The target is an ArsR/SmtB family transcription factor from Pseudonocardiaceae: MHDAMLAPERAIMTGMDAMRDDLLNRTDVFKALSDPVRLDLLVRIAAVDEISCTDLVADADVTASTVSYHVKILKAAELVAVRKQGRNYHYAAKPAALIEIAALLNLLATTKPARRTKHAA

The starting binder was this nanobody (VHH): QVQLQESGGGLVQAGGSLRLSCAASGRTFSIKAMGWFRKAPGKEREFVAAIDLRDGEAYYADSVKGRFAFSRDNAKNTVYLQMNSLKPEDTAVYYCVALSIKARGRYSVDLTLYWGQGTQVTVSS

The predicted pose of the binder on its target:
Amino acid sequence: MHDAMLAPERAIMTGMDAMRDDLLNRTDVFKALSDPVRLDLLVRIAAVDEISCTDLVADADVTASTVSYHVKILKAAELVAVRKQGRNYHYAAKPAALIEIAALLNLLATTKPARRTKHAA
Amino acid sequence: QVQLQESGGGLVQAGGSLRLSCAASGRTFSIKAMGWFRKAPGKEREFVAAIDLRDGEAYYADSVKGRFAFSRDNAKNTVYLQMNSLKPEDTAVYYCVALSIKARGRYSVDLTLYWGQGTQVTVSS
């Protein structure tokens, strides 16, 4: 497999199978990102080091219950961390799940099947 | 712009250990996570590990969990991948990756990936 396997079909299938498996293992992240309100909240959280629930409610013009609902989903996908300070909640992004997904999508977008010669490489 | 400098690759016998390093320099304020991918011959790059730079939590591909340990130097934009119990199938070029997240106005962020040059790890049987 690692040196003399020049059978492009098997090599492509092995590479695409590994990439497909990696992407399928992260459907929780894709589901978490699929809601427009939730994505907007994630973007606002990610744009700063940490944001209070009060500020997020004011900035995004949504209710506190809306924020709580969506942040629970983001937290379950490990996209945000929640820090409780007494009765106050603070949110920060956890971009390690994002780096995995972003890199996999980047590689998917730039990877060519072995048979395709249009891309010069 | 961000530059990633990798080091620590080399040749090792199966069962051995190596420690990879990746230092980020340049405009690093917006770097929020770093990770490692690897490319073995005949395969595409695959995920190995990632670390959240705010809280230091690390995440691993199943194939390396328990054998690799990802860490960082809190005072520097440098991360480390300790690779233990190495196997021939760990042979690959290891690439450091960094994710930058910057706000671009009210409703968008600028996501940028930076890739290192790669460092060869070869595990002989």

Numbering runs sequentially along each chain, without an antibody numbering scheme. The site centred on the target's helical stretch from P95 to L107, flanked by V43, R44, A46 and A47 in another helix and by the charged loop residues D49 and K94. The nanobody met it with all three CDRs and part of its framework.

All structures here, and every gain, loss or tie in binding, came from computation rather than measurement. Each variant was built on and compared with the incumbent, the best design up to that point. Substitutions always refer to the binder.

## Variant 1: A50M, I51Y, R54V

In CDR2, A50 rested on target A96, I51 grazed the same residue, and R54 lay against target A92. Predicted affinity was far lower, and no reliable complex emerged. The larger methionine and tyrosine may have crowded the interface, but the three effects could not be separated.

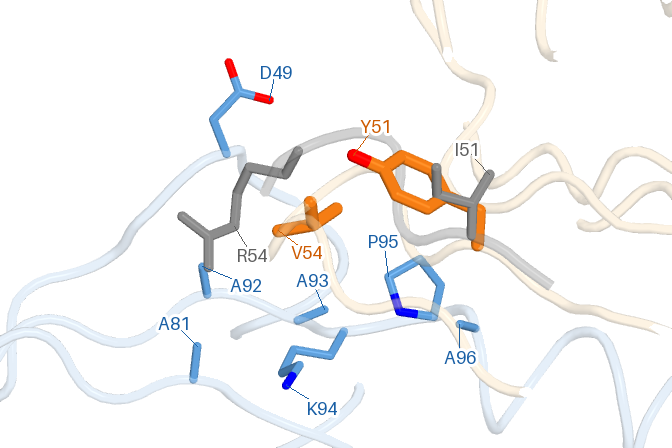
R54V and I51Y are overlaid on the starting pose near target A92 and A96, with old side chains gray, new ones orange and target residues blue. Here and below, any dashes link polar atoms that lie close in one sampled model; the text counts only contacts that most of the models share.

## Variant 2: L99T

The binder's L99, in CDR3, sat against target L98 and I99. Threonine was predicted to diminish binding sharply, leaving no trustworthy pose. Being shorter and more polar, it probably covered this hydrophobic patch poorly.

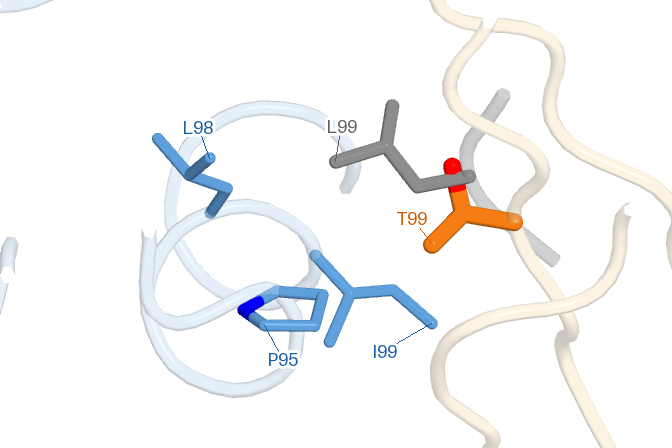
L99T is shown with target P95, L98 and I99.

## Variant 3: Y107Q

Y107 in CDR3 leaned on target R44. With glutamine, predicted affinity was higher, and this variant became the incumbent. Q107 kept the R44 contact, while the binder's neighbouring R106 gained a salt bridge to target D59. A slimmer, flexible polar side chain may have let the loop settle where that charge pair could form.

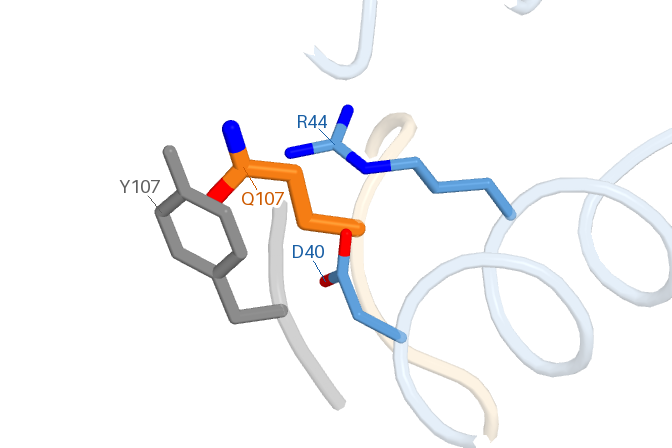
Y107Q is shown with target D40 and R44.

## Variant 4: V97F

V97, at the base of CDR3, touched target I99. The substitution gave a much lower predicted affinity, and the binder could not be placed with confidence. Phenylalanine is also hydrophobic, so the likely problem was fitting its ring into a space suited to valine.

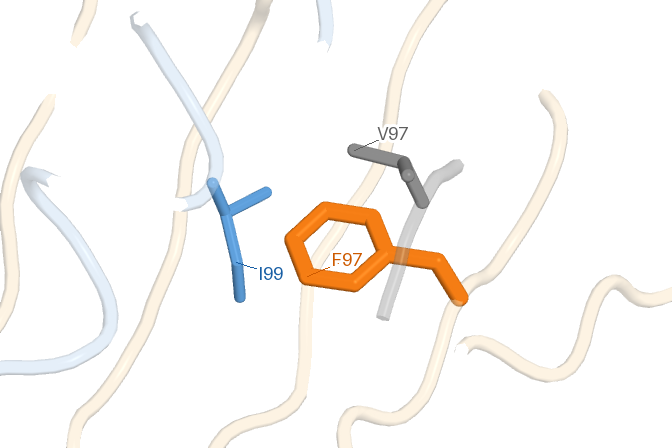
V97F is shown beside target I99.

## Variant 5: R54K

In the incumbent, CDR2's R54 only brushed target A92. Lysine left predicted affinity essentially unchanged and was not kept. K54 donated a hydrogen bond to the backbone of target D49, apparently an even trade between two long, positive side chains.

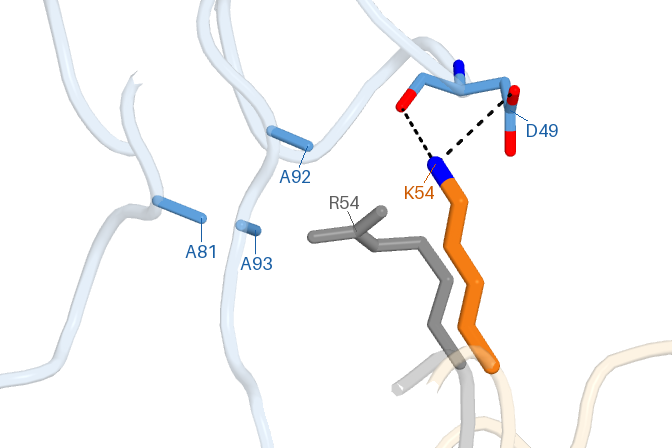
R54K is shown with target D49, A92 and A93.

## Variant 6: A33V, A50D

A33 in CDR1 nestled against target P95 and I99, and A50 in CDR2 against target A96. Together the substitutions were predicted to diminish binding greatly, and no dependable pose remained. Valine's branch may have been too bulky, or aspartate's charge costly to bury against a nonpolar surface.

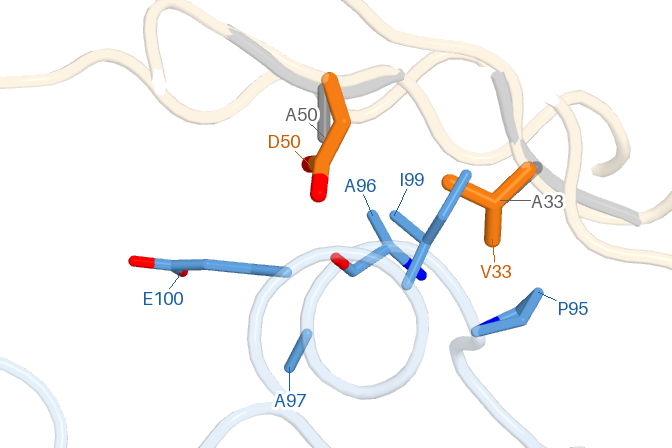
A33V and A50D are overlaid on the incumbent's pose near target P95, A96 and I99.

## Variant 7: Y59W, L113A

Y59 in CDR2 hydrogen-bonded to target K94 and contacted A96, while L113 in CDR3 lay across target A102, A103 and N106. Predicted affinity was far lower, with the binding mode unresolved. Alanine would have covered less of the helix than leucine, though the bulky tryptophan could also have contributed.

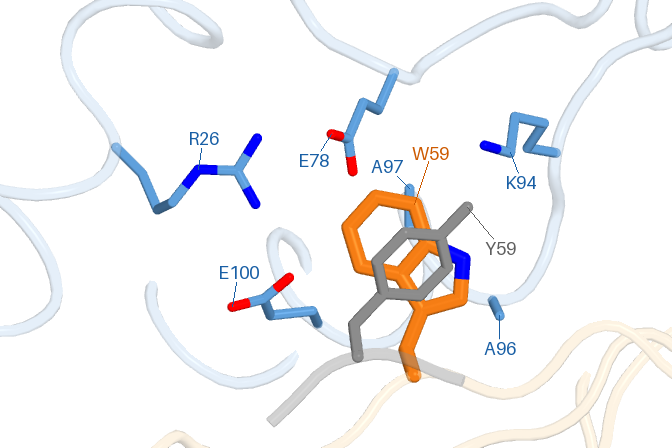
Y59W is shown near target K94, A96 and E100.

## Variant 8: Y59S, L113G

The same two positions, facing target K94 and A96 and target A102, A103 and N106 respectively, now both received small residues. This pair was also predicted to diminish binding severely and yielded no credible complex. Both a larger and a smaller residue at 59 had now fared badly, which hinted at the shared loss of L113 without proving it.

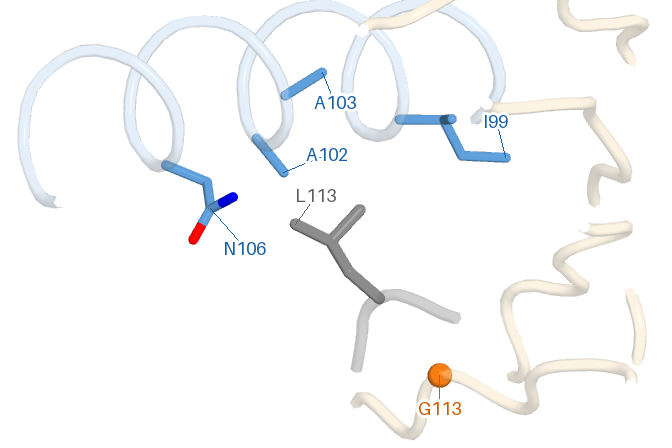
L113G is shown with target A102, A103 and N106.

## Variant 9: A33I

This time A33, which touched target P95 and I99, was changed alone. Isoleucine made predicted affinity much lower, and the pose became uncertain. As with valine earlier, a branched side chain probably needed more room than the helix left.

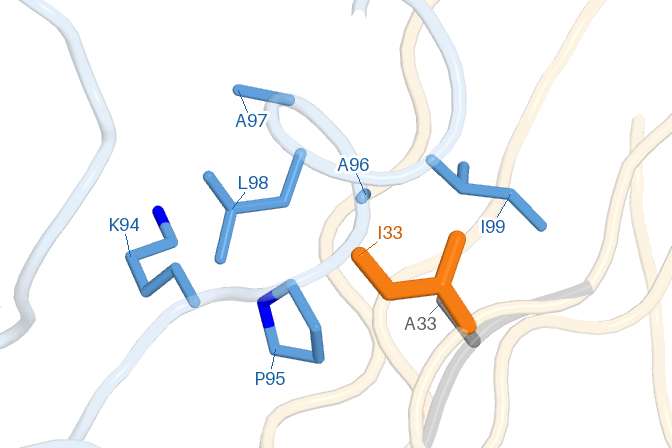
A33I is overlaid on the incumbent's pose near target P95 and I99.

## Variant 10: L99T, I101S, L113H

In CDR3, L99 met target L98 and I99, I101 skimmed target A46, P95 and L98, and L113 covered target A102, A103 and N106. The trio was predicted to diminish binding heavily, with no convincing pose. All three made hydrophobic positions more polar, but L99T had caused a large loss alone, so little could be inferred about the others.

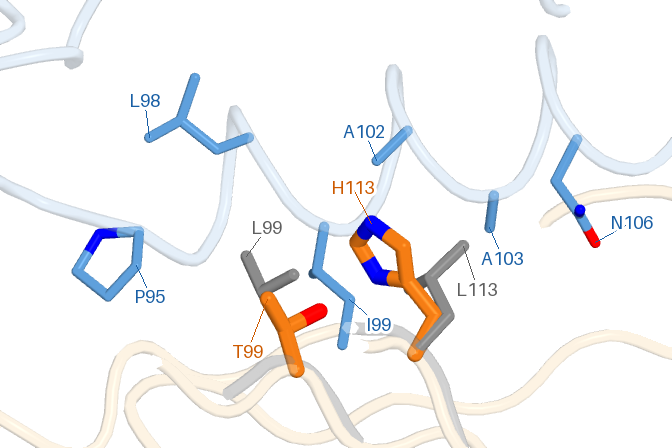
L113H and L99T are overlaid on the incumbent's pose along the target helix from P95 to N106.

## Variant 11: D52Y

D52 in CDR2 sat against target P95. Predicted affinity was far lower with tyrosine, and no stable placement was found. Aromatic rings often stack well on proline, but here there may have been no space for one, or the aspartate may have helped shape the loop.

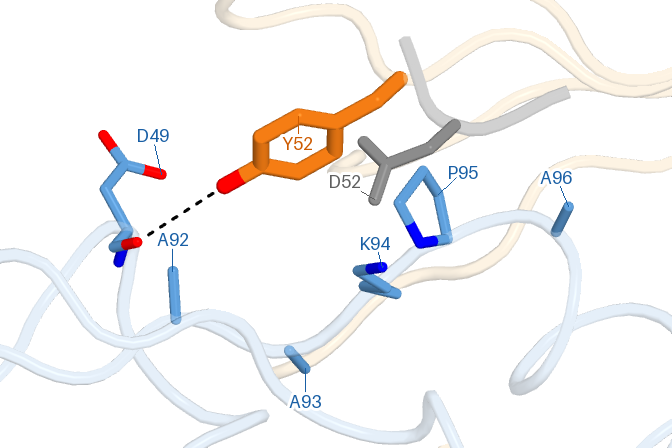
D52Y is shown near target D49, K94 and P95.

## Variant 12: R54E, Y59H, L113N

R54 lightly touched target A92, Y59 engaged target K94 and A96, and L113 rested on target A102, A103 and N106. The combination was predicted to diminish binding markedly and lacked a reliable pose. Losing leucine was again a plausible cause, as was bringing a negative charge near target D49.

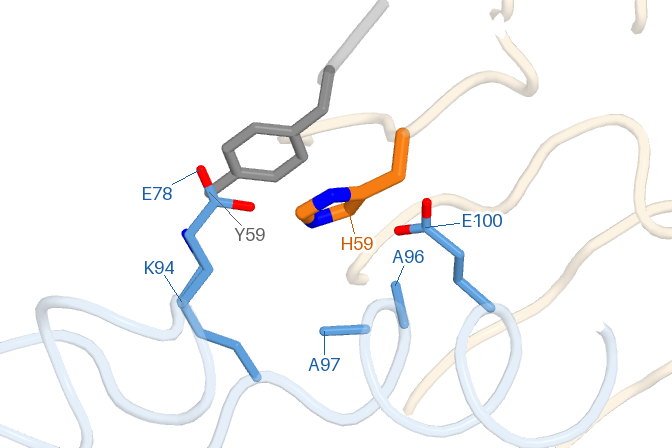
Y59H is shown near target E78, K94 and A96.

## Variant 13: E57D, Y59P

Both CDR2 residues engaged target K94, E57 by a salt bridge and Y59 by a hydrogen bond, and Y59 also touched target A96. The pair was predicted to boost binding and joined Y107Q in a new incumbent. D57 kept the salt bridge, and P59 kept the A96 contact without the hydrogen bond. A shorter acid and a rigid proline may have steadied this segment, though neither was tested alone. Tyrosine was evidently replaceable, strengthening the suspicion that the earlier losses involved L113.

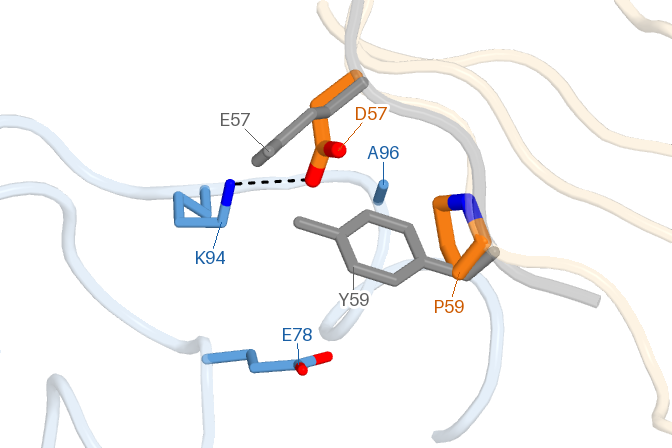
Y59P and E57D are shown with target E78, K94 and A96.

## Variant 14: G35S, R106K, D110S

G35 in CDR1 scarcely reached target I99. In CDR3, R106 paired with target D59, and D110 had no lasting target contact. Predicted affinity was higher, and all three substitutions were carried forward. S35 now pressed against target I99, K106 preserved the salt bridge, and S110 stayed clear of the target. Serine may have filled a small gap, although the gain belonged to the set.

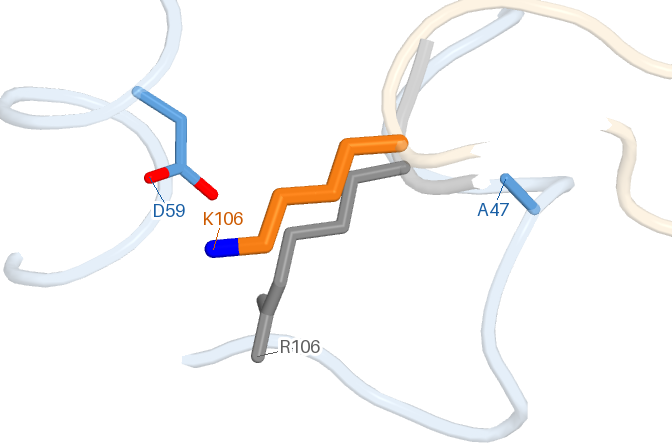
R106K is shown with target A47 and D59.

## Variant 15: A98V, L99G, Y114F

Within CDR3, A98 grazed target I99, L99 lay against target L98 and I99, and Y114 made no steady contact. Here predicted affinity was far lower. V98 and G99 only skimmed target I99, and F114 remained uninvolved. The binder's A33 and S35 lost target I99, and its A50 lost target A96. Binder A33 picked up target A96 and I101 gained target P95, but D57 came close to the like-charged target E78. Removing the leucine probably let the interface slip, consistent with L99T.

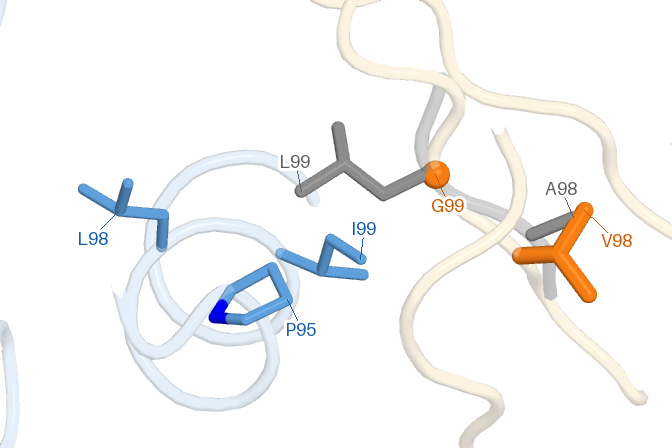
L99G and A98V are shown with target P95, L98 and I99.

## Variant 16: A50T, L99V, I101L

The binder's A50 contacted target A96, its L99 met target L98 and I99, and its I101 brushed target A46, P95 and L98. Though chemically modest, these changes were predicted to diminish binding steeply, leaving the pose in doubt. Valine may have lacked leucine's reach, or threonine may have crowded target A96.

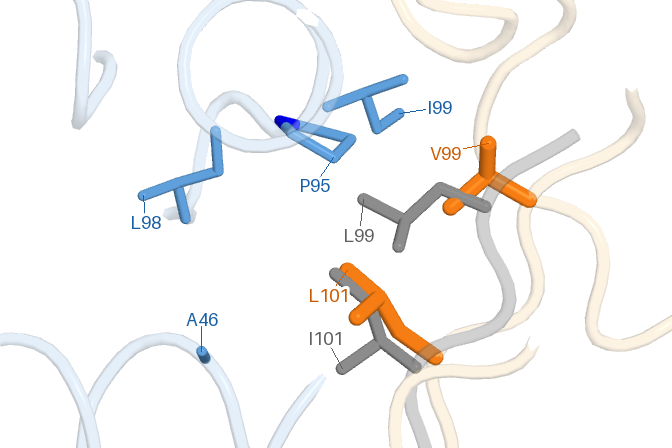
L99V and I101L are shown with target A46, P95, L98 and I99.

## Variant 17: S35G, I101L, S108N

S35 sat against target I99, I101 lightly touched target A46, P95 and L98, and CDR3's S108 skimmed target V43 and A47. Predicted affinity was lower, so the incumbent stayed. G35 hardly reached target I99, L101 lost the slight touch on target A46, and N108 resembled serine in its contacts. The binder's L99 gained target P95. The result fitted a useful role for S35 without isolating it.

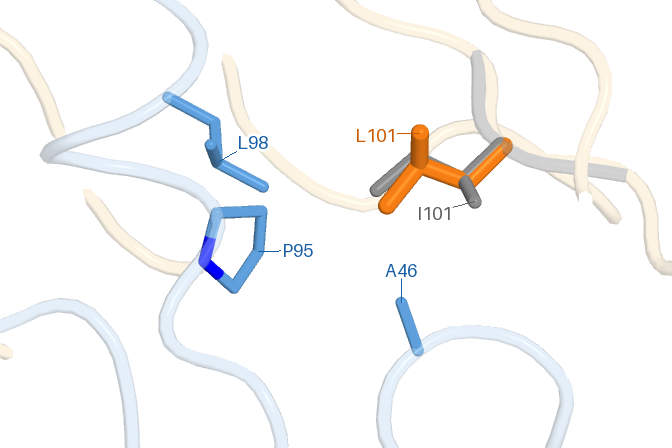
I101L is shown with target A46, P95 and L98.

## The resulting design

Variant 14 was the best overall, carrying G35S, E57D, Y59P, R106K, Y107Q and D110S. Its predicted affinity was far higher than the starting design's, and its interface was modelled with confidence.

Its sequence was: QVQLQESGGGLVQAGGSLRLSCAASGRTFSIKAMSWFRKAPGKEREFVAAIDLRDGDAPYADSVKGRFAFSRDNAKNTVYLQMNSLKPEDTAVYYCVALSIKARGKQSVSLTLYWGQGTQVTVSS

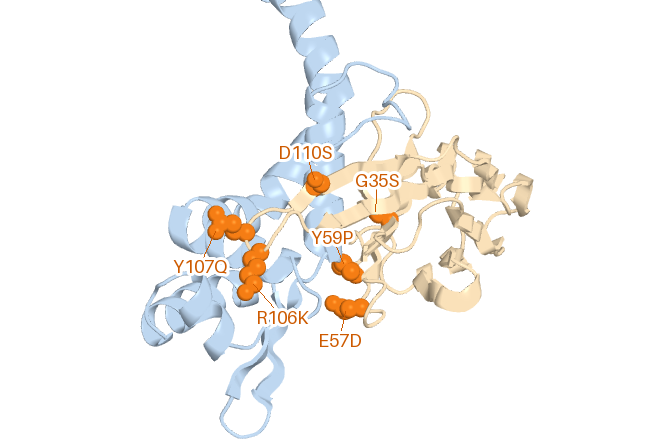
The final complex is shown with the target pale blue, the binder pale orange and the substituted side chains as orange spheres.

The predictions favored a close fit along the target's P95 to L107 helix. Near target P95, A96 and I99, that meant compact binder residues: A33, S35, A50, D52, P59 and V97. Larger hydrophobic side chains covered the rest, with binder L99 on target L98 and I99, binder L113 on target A102, A103 and N106, and framework F37 and W115 on target A103 and L107. The evidence for L99 was direct, whereas A50 and L113 were only changed alongside other residues.

Around this core, the predictions favored complementary polar groups. Binder K32, R54 and K106 paired with target D49, E50 and D59 respectively, binder D57 paired with target K94, and binder Q107 hydrogen-bonded to target R44. These edge positions offered the most freedom, provided the charges stayed matched. The changes to avoid, by these predictions, were added bulk at binder positions 33, 52 and 97, a shorter or more polar residue at 99, and probably enlarging A50 or giving up L113.